A tyrosine on an exposed strand is the landmark of this site, with a helical surface beside it. The target is an oxidoreductase FAD/NAD(P)-binding domain-containing protein from land plants (Embryophyta), possibly just one domain of it. All structures and binding effects here are computed predictions, with no experimental measurements behind them.

Target: MYVQDKIEEYSDEIFKLLDNGVHIYFCGLKGMMPGIQDSLKKVAEQRGESWEQKLSQLKKNKRWHVEVY

Starting minibinder, 83 residues: QDLIDALRALRGKSRPANLPAVAREENGRYYLDVFPPPAISPEEFLRALAEGKSETYVFDSREELEAYRNEAFAAAREVARSQ

Folding the sequences together gives this model.
């Protein structure tokens, strides 16, 4: 509950970064990725957007880079 | 080189070295924001991202940024595979 409320508070700032054409990288254990993805899905929902569509756009533009093991 | 040295020091330990990072370009400068290594929770990453709390490295070219990131990611991969 409270973790999700904090994510709602930050949703505009996170999406400003995503919309500014930054490159996002992840390296490490693959186990971190489900939580990251779930949290970003909630961020998108707070803005009335689809995380799946946003992620597809990032991948198409080569701005989403994952190197997890 | 403090980041890369810190990552290499984690080899053989039980703690994973997850390394989320953001690369941005602003006014002809290239910025690599790394978020508190080693392991970071999803909440900690998103909070740090939103608050602009990163360890930031500045480069004169995209090529220099990518060379540093590749070295840091190779170090983190070594640690991840030692887990």
């Amino acid at each position: 509950m409270y973790v999700q409320d904090k994510i709602e508070e930050y949703s505009d700032e996170i999406f400003k970064l995503l919309d500014n054409g930054v490159h996002i990288y992840f390296c490490g254990l693959k186990g971190m990725m489900p939580g990251i993805q779930d949290s970003l899905k909630k961020v998108a929902e707070q803005r009335g957007e689809s995380w799946e569509q946003k992620l597809s756009q990032l991948k198409k533009n080569k701005r989403w880079h994952v190197e997890v093991y | 080189q403090d980041l890369i040295d810190a990552l290499r020091a984690l080899r053989g330990k039980s703690r994973p070295a997850n390394l989320p990072a953001v690369a941005r370009e602003e006014n002809g400068r290239y910025y690599l924001d790394v978020f508190p290594p080693p392991a970071i929770s999803p909440e900690e990453f998103l909070r740090a991202l939103a608050e602009g709390k990163s360890e930031t490295y500045v480069f004169d070219s995209r090529e220099e940024l990518e060379a540093y990131r590749n070295e840091a990611f190779a170090a983190a991969r070594e640690v991840a595979r030692s887990q």

The binder's first strand pairs with the target strand carrying Tyr25. Its second helix lies against the target's helices, and its third covers target Tyr25 to Gly28, reaching Glu67 and Tyr69. Every mutation is in the binder. Each mutant is built on and compared with the current lead, initially the starting design, and its mutations are dropped unless it takes over.

## Mutant 1

p.Val22Ile and p.Phe73Tyr alter a strand residue touching the target's own Val22 and a ring covering target Tyr25, Phe26 and Cys27. Relative to the current lead, they make the predicted interaction weaker. Both keep their packing, and Tyr73 hydrogen-bonds to the target's Tyr25 backbone, so the contacts leave the decline unexplained.

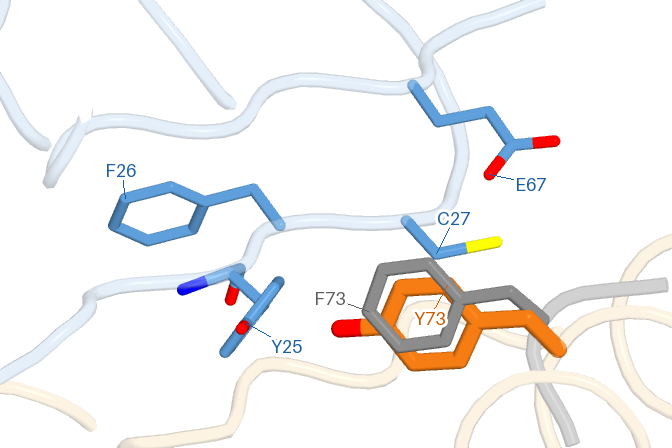
p.Phe73Tyr beside target Tyr25, Phe26, Cys27 and Glu67, with the old side chain gray, the new one orange and target residues blue. Here and below, any dashes link polar atoms that lie close in one sampled model; the discussion ignores those that don't recur across predictions.

## Mutant 2

p.Ala21Gly and p.Glu66Ile replace residues that hydrogen-bond to target Tyr25, Ala21 backbone to backbone. If they are introduced, binding is predicted to weaken sharply. The complex cannot be modelled reliably. Glycine may loosen the strand, and isoleucine cannot supply glutamate's hydrogen bond.

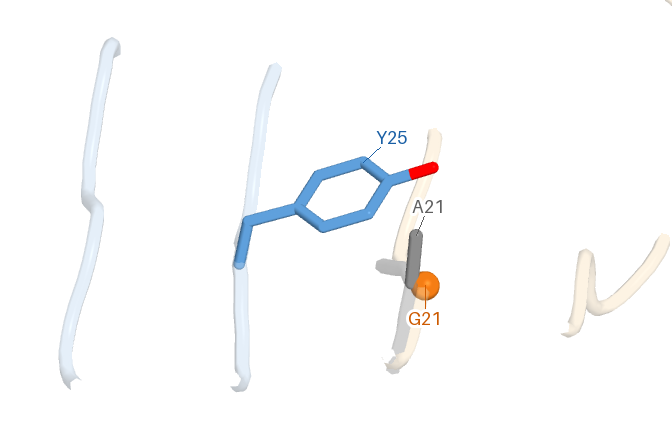
p.Ala21Gly beside target Tyr25.

## Mutant 3

p.Leu19Asn changes a residue backbone-paired with target Cys27, and p.Phe73Arg replaces the ring over target Tyr25 to Cys27. The predicted consequence is greatly weakened binding. Arg73 gains a salt bridge to target Glu67 but leaves Tyr25 and Phe26. Asn19 loses the pairing, and binder Asn18 releases target Leu29 and Met32. The salt bridge probably cannot offset these losses.

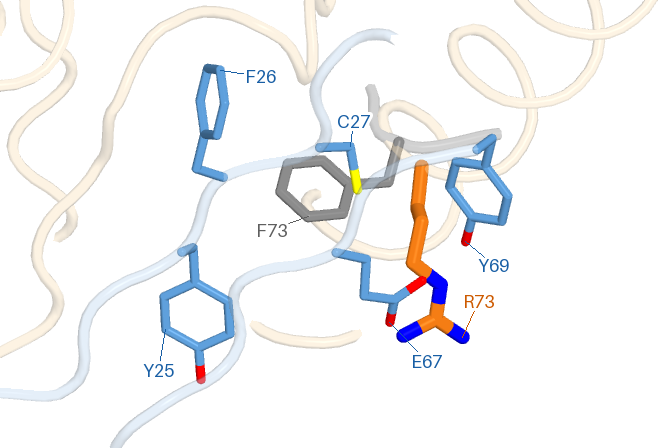
p.Phe73Arg near target Tyr25, Phe26, Cys27 and Glu67.

## Mutant 4

p.Pro20Ala and p.Arg69Lys change residues resting on target Phe26 and Tyr25, respectively. They render the binder more potent in the prediction, and this mutant becomes the current lead. Both contacts persist, and binder Arg77 adds a hydrogen bond to target Tyr69. Alanine may suit a strand better than proline, though either mutation could be responsible.

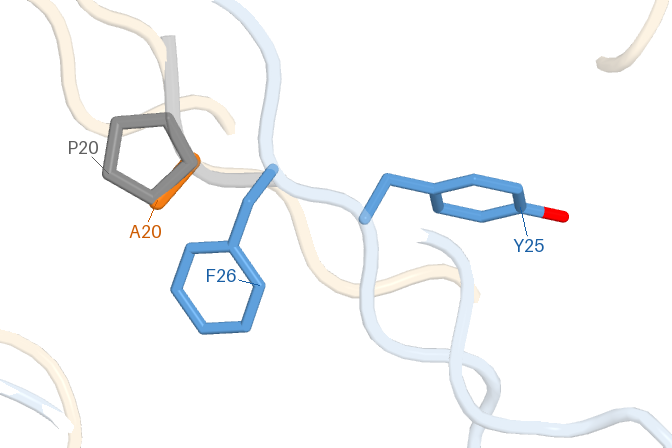
p.Pro20Ala beside target Tyr25 and Phe26.

## Mutant 5

p.Ala17Trp enlarges a loop residue grazing target Cys27 and Gly28, while p.Ala21Leu enlarges the backbone partner of target Tyr25. Against the current lead, the modelled interaction is weaker. Trp17 spreads over target Cys27 to Leu29 and Tyr69, and Leu21 packs on Tyr25. Binder Pro16 and Arg77 each lose a contact, however, suggesting that the bulk displaces neighbours.

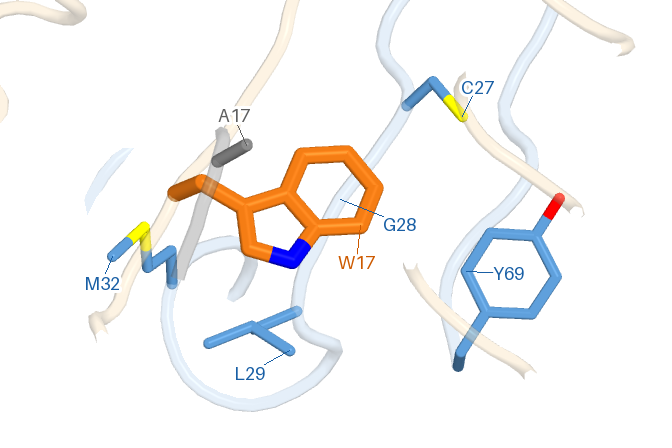
p.Ala17Trp among target Cys27, Gly28, Leu29 and Tyr69.

## Mutant 6

p.Leu19Met changes the backbone partner of target Cys27, and p.Arg47Ile a residue leaning on target Tyr10. With both introduced, binding is expected to stay about the same. Met19 keeps the pairing, and Ile47 reaches target Val3, Lys6, Ile7 and Tyr10. Binder Leu46 and Leu49 leave target Ile14, perhaps cancelling the gain.

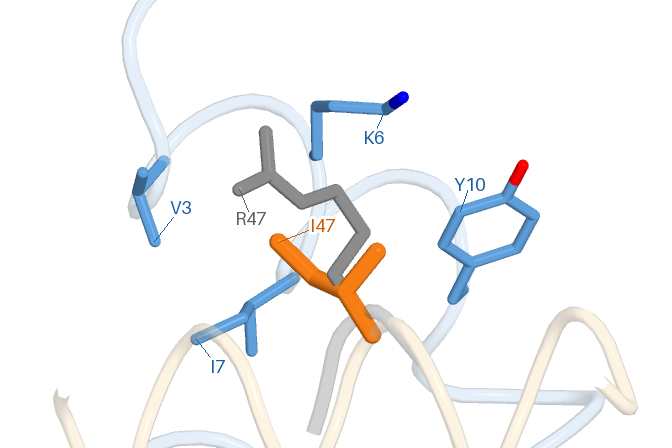
p.Arg47Ile against target Val3, Lys6, Ile7 and Tyr10.

## Mutant 7

p.Phe45His and p.Leu49Ile replace residues packed on target Phe26 and on target Ile14 and Leu17, respectively. The computed consequence is weakened binding. His45 finds no stable partner, and Ile49 turns up at target Met1 and Tyr2. The helix appears to shift, possibly because polar histidine suits this nonpolar patch poorly.

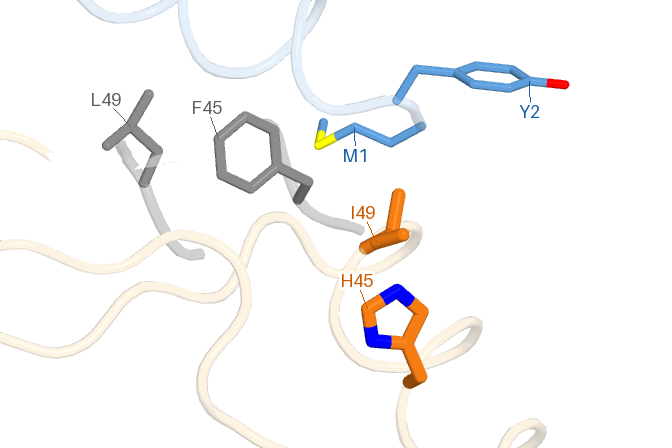
p.Leu49Ile and p.Phe45His with target Met1 and Tyr2, the old binder overlaid on the new pose.

## Mutant 8

p.Ala50Glu changes a residue against target Tyr10, and p.Arg77Met one that salt-bridges to target Glu67 and hydrogen-bonds to Tyr69. Together they make the binder less potent, as modelled. Glu50 sits near the like charge of target Glu9, while Met77 only packs on target Cys27 and Tyr69. Both changes look electrostatically unfavorable.

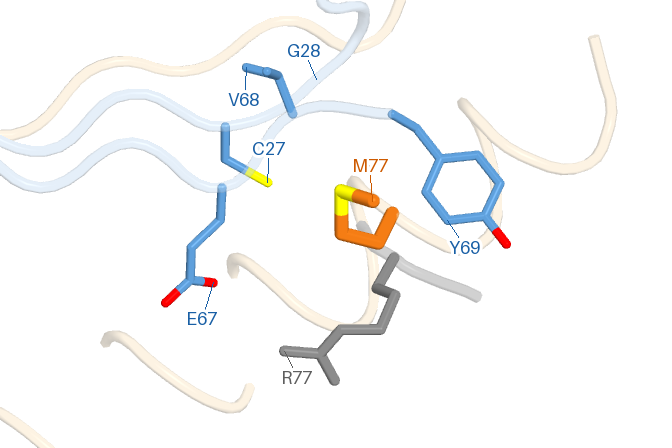
p.Arg77Met near target Cys27, Glu67 and Tyr69.

## Mutant 9

p.Ala20Glu and p.Ala50Met replace alanines touching target Phe26 and Tyr10, respectively. Compared with the current lead, the predicted interaction is far weaker. No dependable binding arrangement emerges. A charge beside the aromatic ring or crowding between the helices could be the cause.

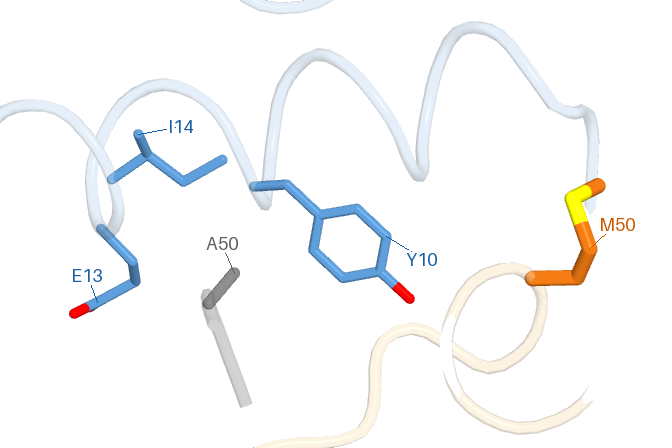
p.Ala50Met laid onto the earlier design's pose, near target Tyr10, Glu13 and Ile14.

## Mutant 10

p.Leu46Asn replaces a leucine nestled among target Ile14, Ser39 and Leu40, and p.Ala50Ile enlarges the contact with target Tyr10. If both are made, predicted binding weakens. Neither new residue holds a lasting contact, and binder Arg47 and Leu49 lose packing too. Polar asparagine and bulky isoleucine may each help unseat the helix.

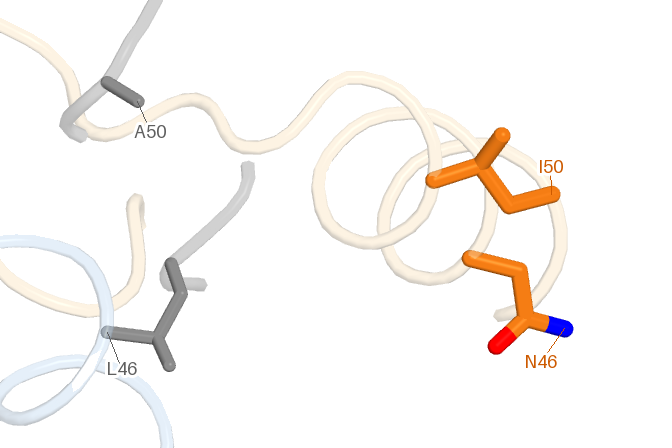
p.Leu46Asn and p.Ala50Ile, with the old binder overlaid on the new pose.

## Mutant 11

p.Ala17Glu changes the loop residue skimming target Cys27 and Gly28, and p.Pro42Gly removes a ring resting on target Gly35 and Ile36. The expected consequence is preserved binding. Both new residues make only glancing contact, which suggests that the proline's packing is dispensable.

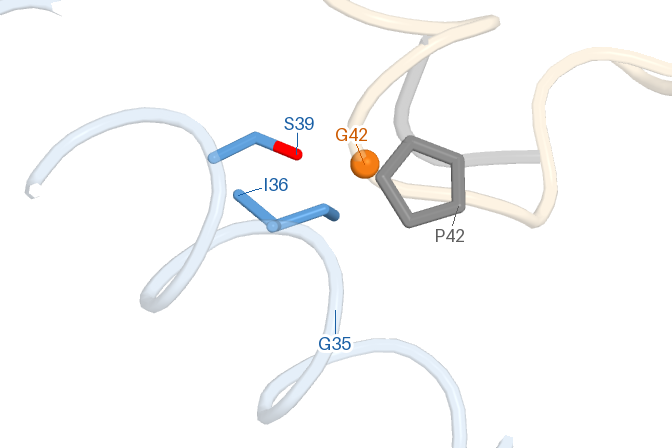
p.Pro42Gly near target Gly35, Ile36 and Ser39.

## Mutant 12

p.Pro42Val revisits the contact with target Gly35 and Ile36, while p.Ala76Met lengthens a residue just brushing target Cys27. The pair leaves predicted potency about the same. Val42 packs on target Met32 and Gly35, and Met76 engages target Cys27 and Tyr69. Binder Leu46 leaves target Ser39 and Leu40, so gains and losses may balance.

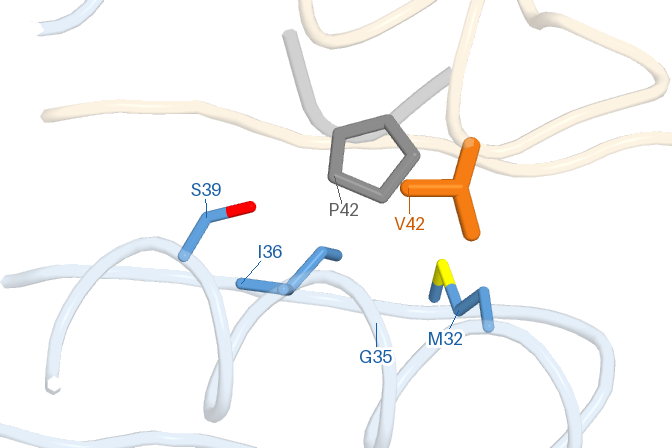
p.Pro42Val near target Met32, Gly35, Ile36 and Ser39.

## Mutant 13

p.Pro16Met and p.Ala50Leu change residues packed on target Leu29 and Tyr10, respectively. Relative to the current lead, they make the computed interaction much weaker. Met16 has no consistent contact, and Leu50 reaches target Tyr10 and Ile14 while binder Leu49 leaves Ile14. Other mutants lose the Leu29 contact without evident cost, so crowding at position 50 is a plausible cause.

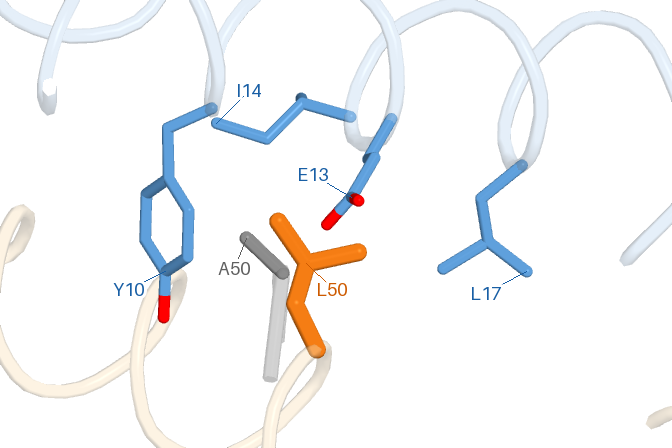
p.Ala50Leu beside target Tyr10, Glu13, Ile14 and Leu17.

## Mutant 14

p.Ala21Ser alters the backbone partner of target Tyr25, and p.Ala50Ile again enlarges the residue against target Tyr10. If they are introduced, binding is predicted to fall steeply. Ser21 stays paired and Ile50 packs on target Tyr10 and Ile14, so the contacts offer no explanation. Still, every replacement of either alanine accompanies a decline, hinting at a close fit.

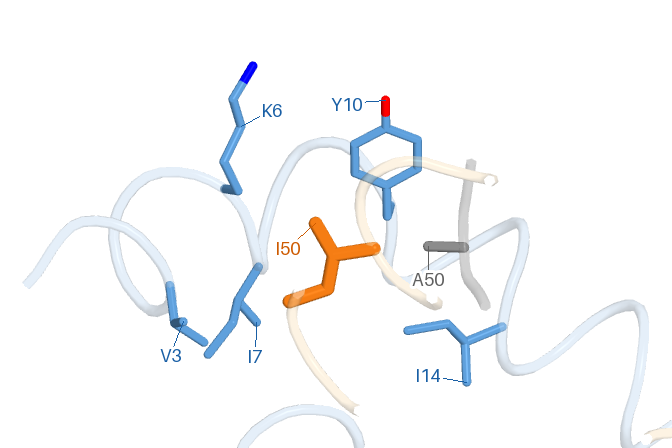
p.Ala50Ile near target Ile7, Tyr10 and Ile14, with the old binder overlaid on the new pose.

## Mutant 15

p.Ala20Leu and p.Val22Ala change strand residues touching target Phe26 and target Val22, respectively. The modelled consequence is essentially unchanged binding. Leu20 still packs on Phe26, while Ala22 only grazes target His23 and Ile24. Position 20 apparently has room for a larger nonpolar group, at least alongside a smaller residue at 22.

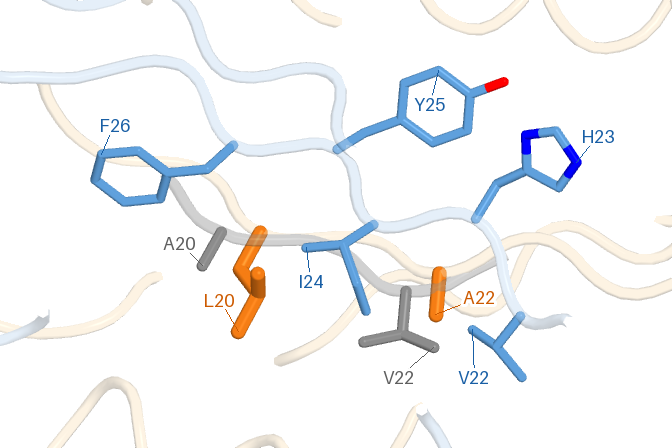
p.Ala20Leu and p.Val22Ala along target Val22 to Phe26.

## Mutant 16

p.Ala20Gly removes the methyl against target Phe26, and p.Arg77Tyr replaces the partner of target Glu67 and Tyr69. They render the binder less potent in the prediction. Gly20 makes little contact, and Tyr77 keeps only the packing on Tyr69. The salt bridge is lost, as with methionine, and glycine may also slacken the strand.

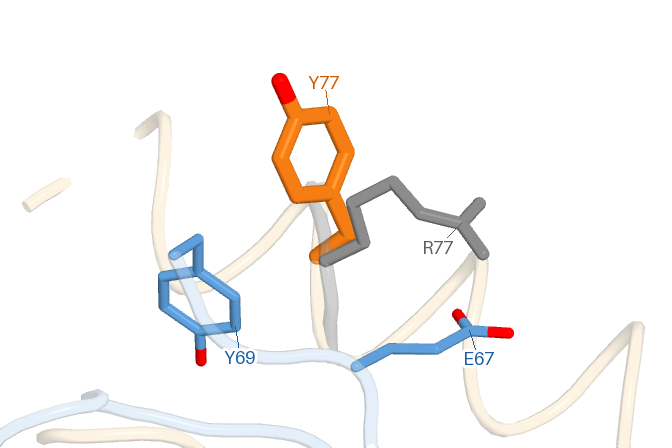
p.Arg77Tyr beside target Glu67 and Tyr69.

## Mutant 17

p.Ala23His changes the backbone partner of target His23, and p.Arg62Tyr a residue now only brushing that histidine. Against the current lead, the predicted interaction is neither stronger nor weaker. The new histidine keeps the pairing and packs on target His23, while Tyr62 has no regular partner. The backbone bond probably matters more here than the side chain.

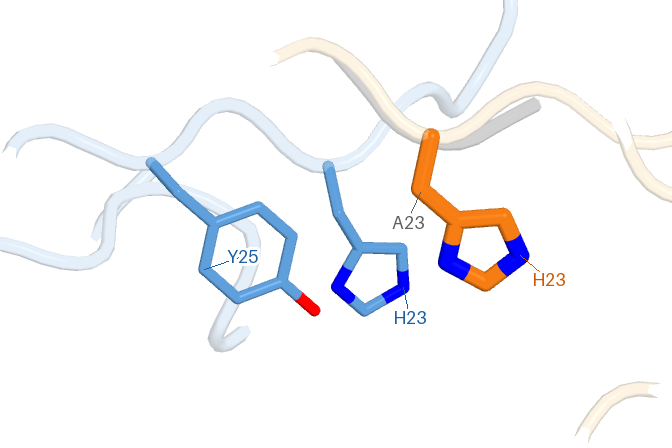
p.Ala23His beside target His23 and Tyr25.

## Mutant 18

p.Asn18Met replaces a residue that hydrogen-bonds to the target's Leu29 backbone and touches Met32, while p.Lys69Val shortens one lying on target Tyr25. With both in place, binding is expected to weaken. The packing survives, but the Leu29 hydrogen bond goes, as does that from binder Arg77 to target Tyr69. Nonpolar contact seems a poor substitute for asparagine's anchoring.

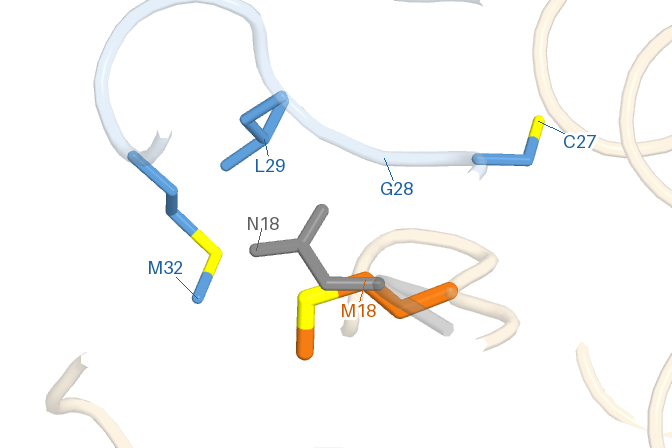
p.Asn18Met near target Cys27, Gly28, Leu29 and Met32.

## Mutant 19

p.Ala17Val enlarges the residue grazing target Cys27 and Gly28, and p.Ala72Leu changes one with no persistent target contact. The predicted consequence is strengthened binding, and this mutant becomes the current lead. Val17 still touches only lightly and Leu72 has no steady partner, but binder Lys69 gains a salt bridge to target Glu67, and Phe73 packs on that glutamate. The benefit may be indirect, through how the third helix sits.

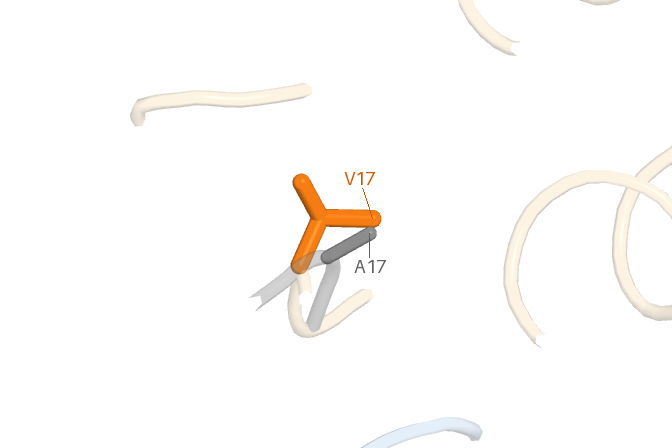
Close-up of p.Ala17Val.

## The resulting design

Mutant 19 is the best design overall, carrying p.Ala17Val, p.Pro20Ala, p.Arg69Lys and p.Ala72Leu. It is predicted to bind better than the starting design, with a confidently modelled interface.

Final sequence: QDLIDALRALRGKSRPVNLAAVAREENGRYYLDVFPPPAISPEEFLRALAEGKSETYVFDSREELEAYKNELFAAAREVARSQ

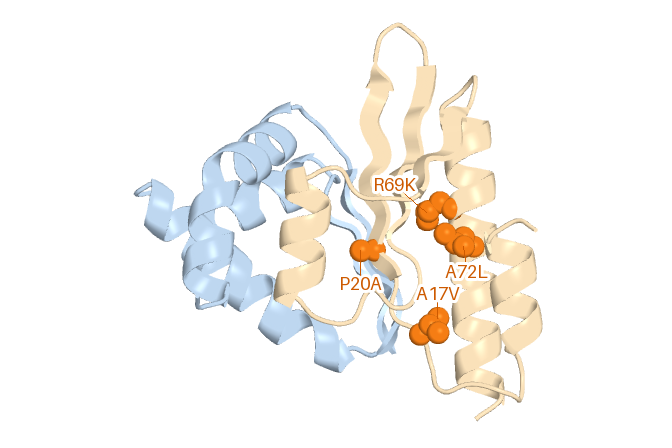
The final complex, with the target pale blue, the binder pale orange and the side chains that differ from the start as orange spheres.

## What the target wants

Because every mutant pairs two mutations, preferences at single positions are inferences. The predictions favor a strand whose positions 19, 21 and 23 pair with the backbone of target Cys27, Tyr25 and His23, anchored by binder Asn18 at target Leu29. They favor a nonpolar residue at 19, alanine at 21, and alanine or perhaps leucine at 20, against target Phe26.

On the second helix, they favor nonpolar Phe45, Leu46 and Leu49 over target Phe26, Ile14, Leu40 and Leu17, with small Ala50 against target Tyr10. On the third, they favor Phe73 over the target strand, with positive Lys69 and Arg77 near target Glu67. Binder positions 23, 42, 47 and 62 appear tolerant.

The predictions argue against glycine in the strand, polar replacements at binder positions 19, 45 and 46, anything larger than alanine at 50, and loss of the charge at 77. Extra contacts alone do not reliably improve predicted binding, especially when they displace existing ones.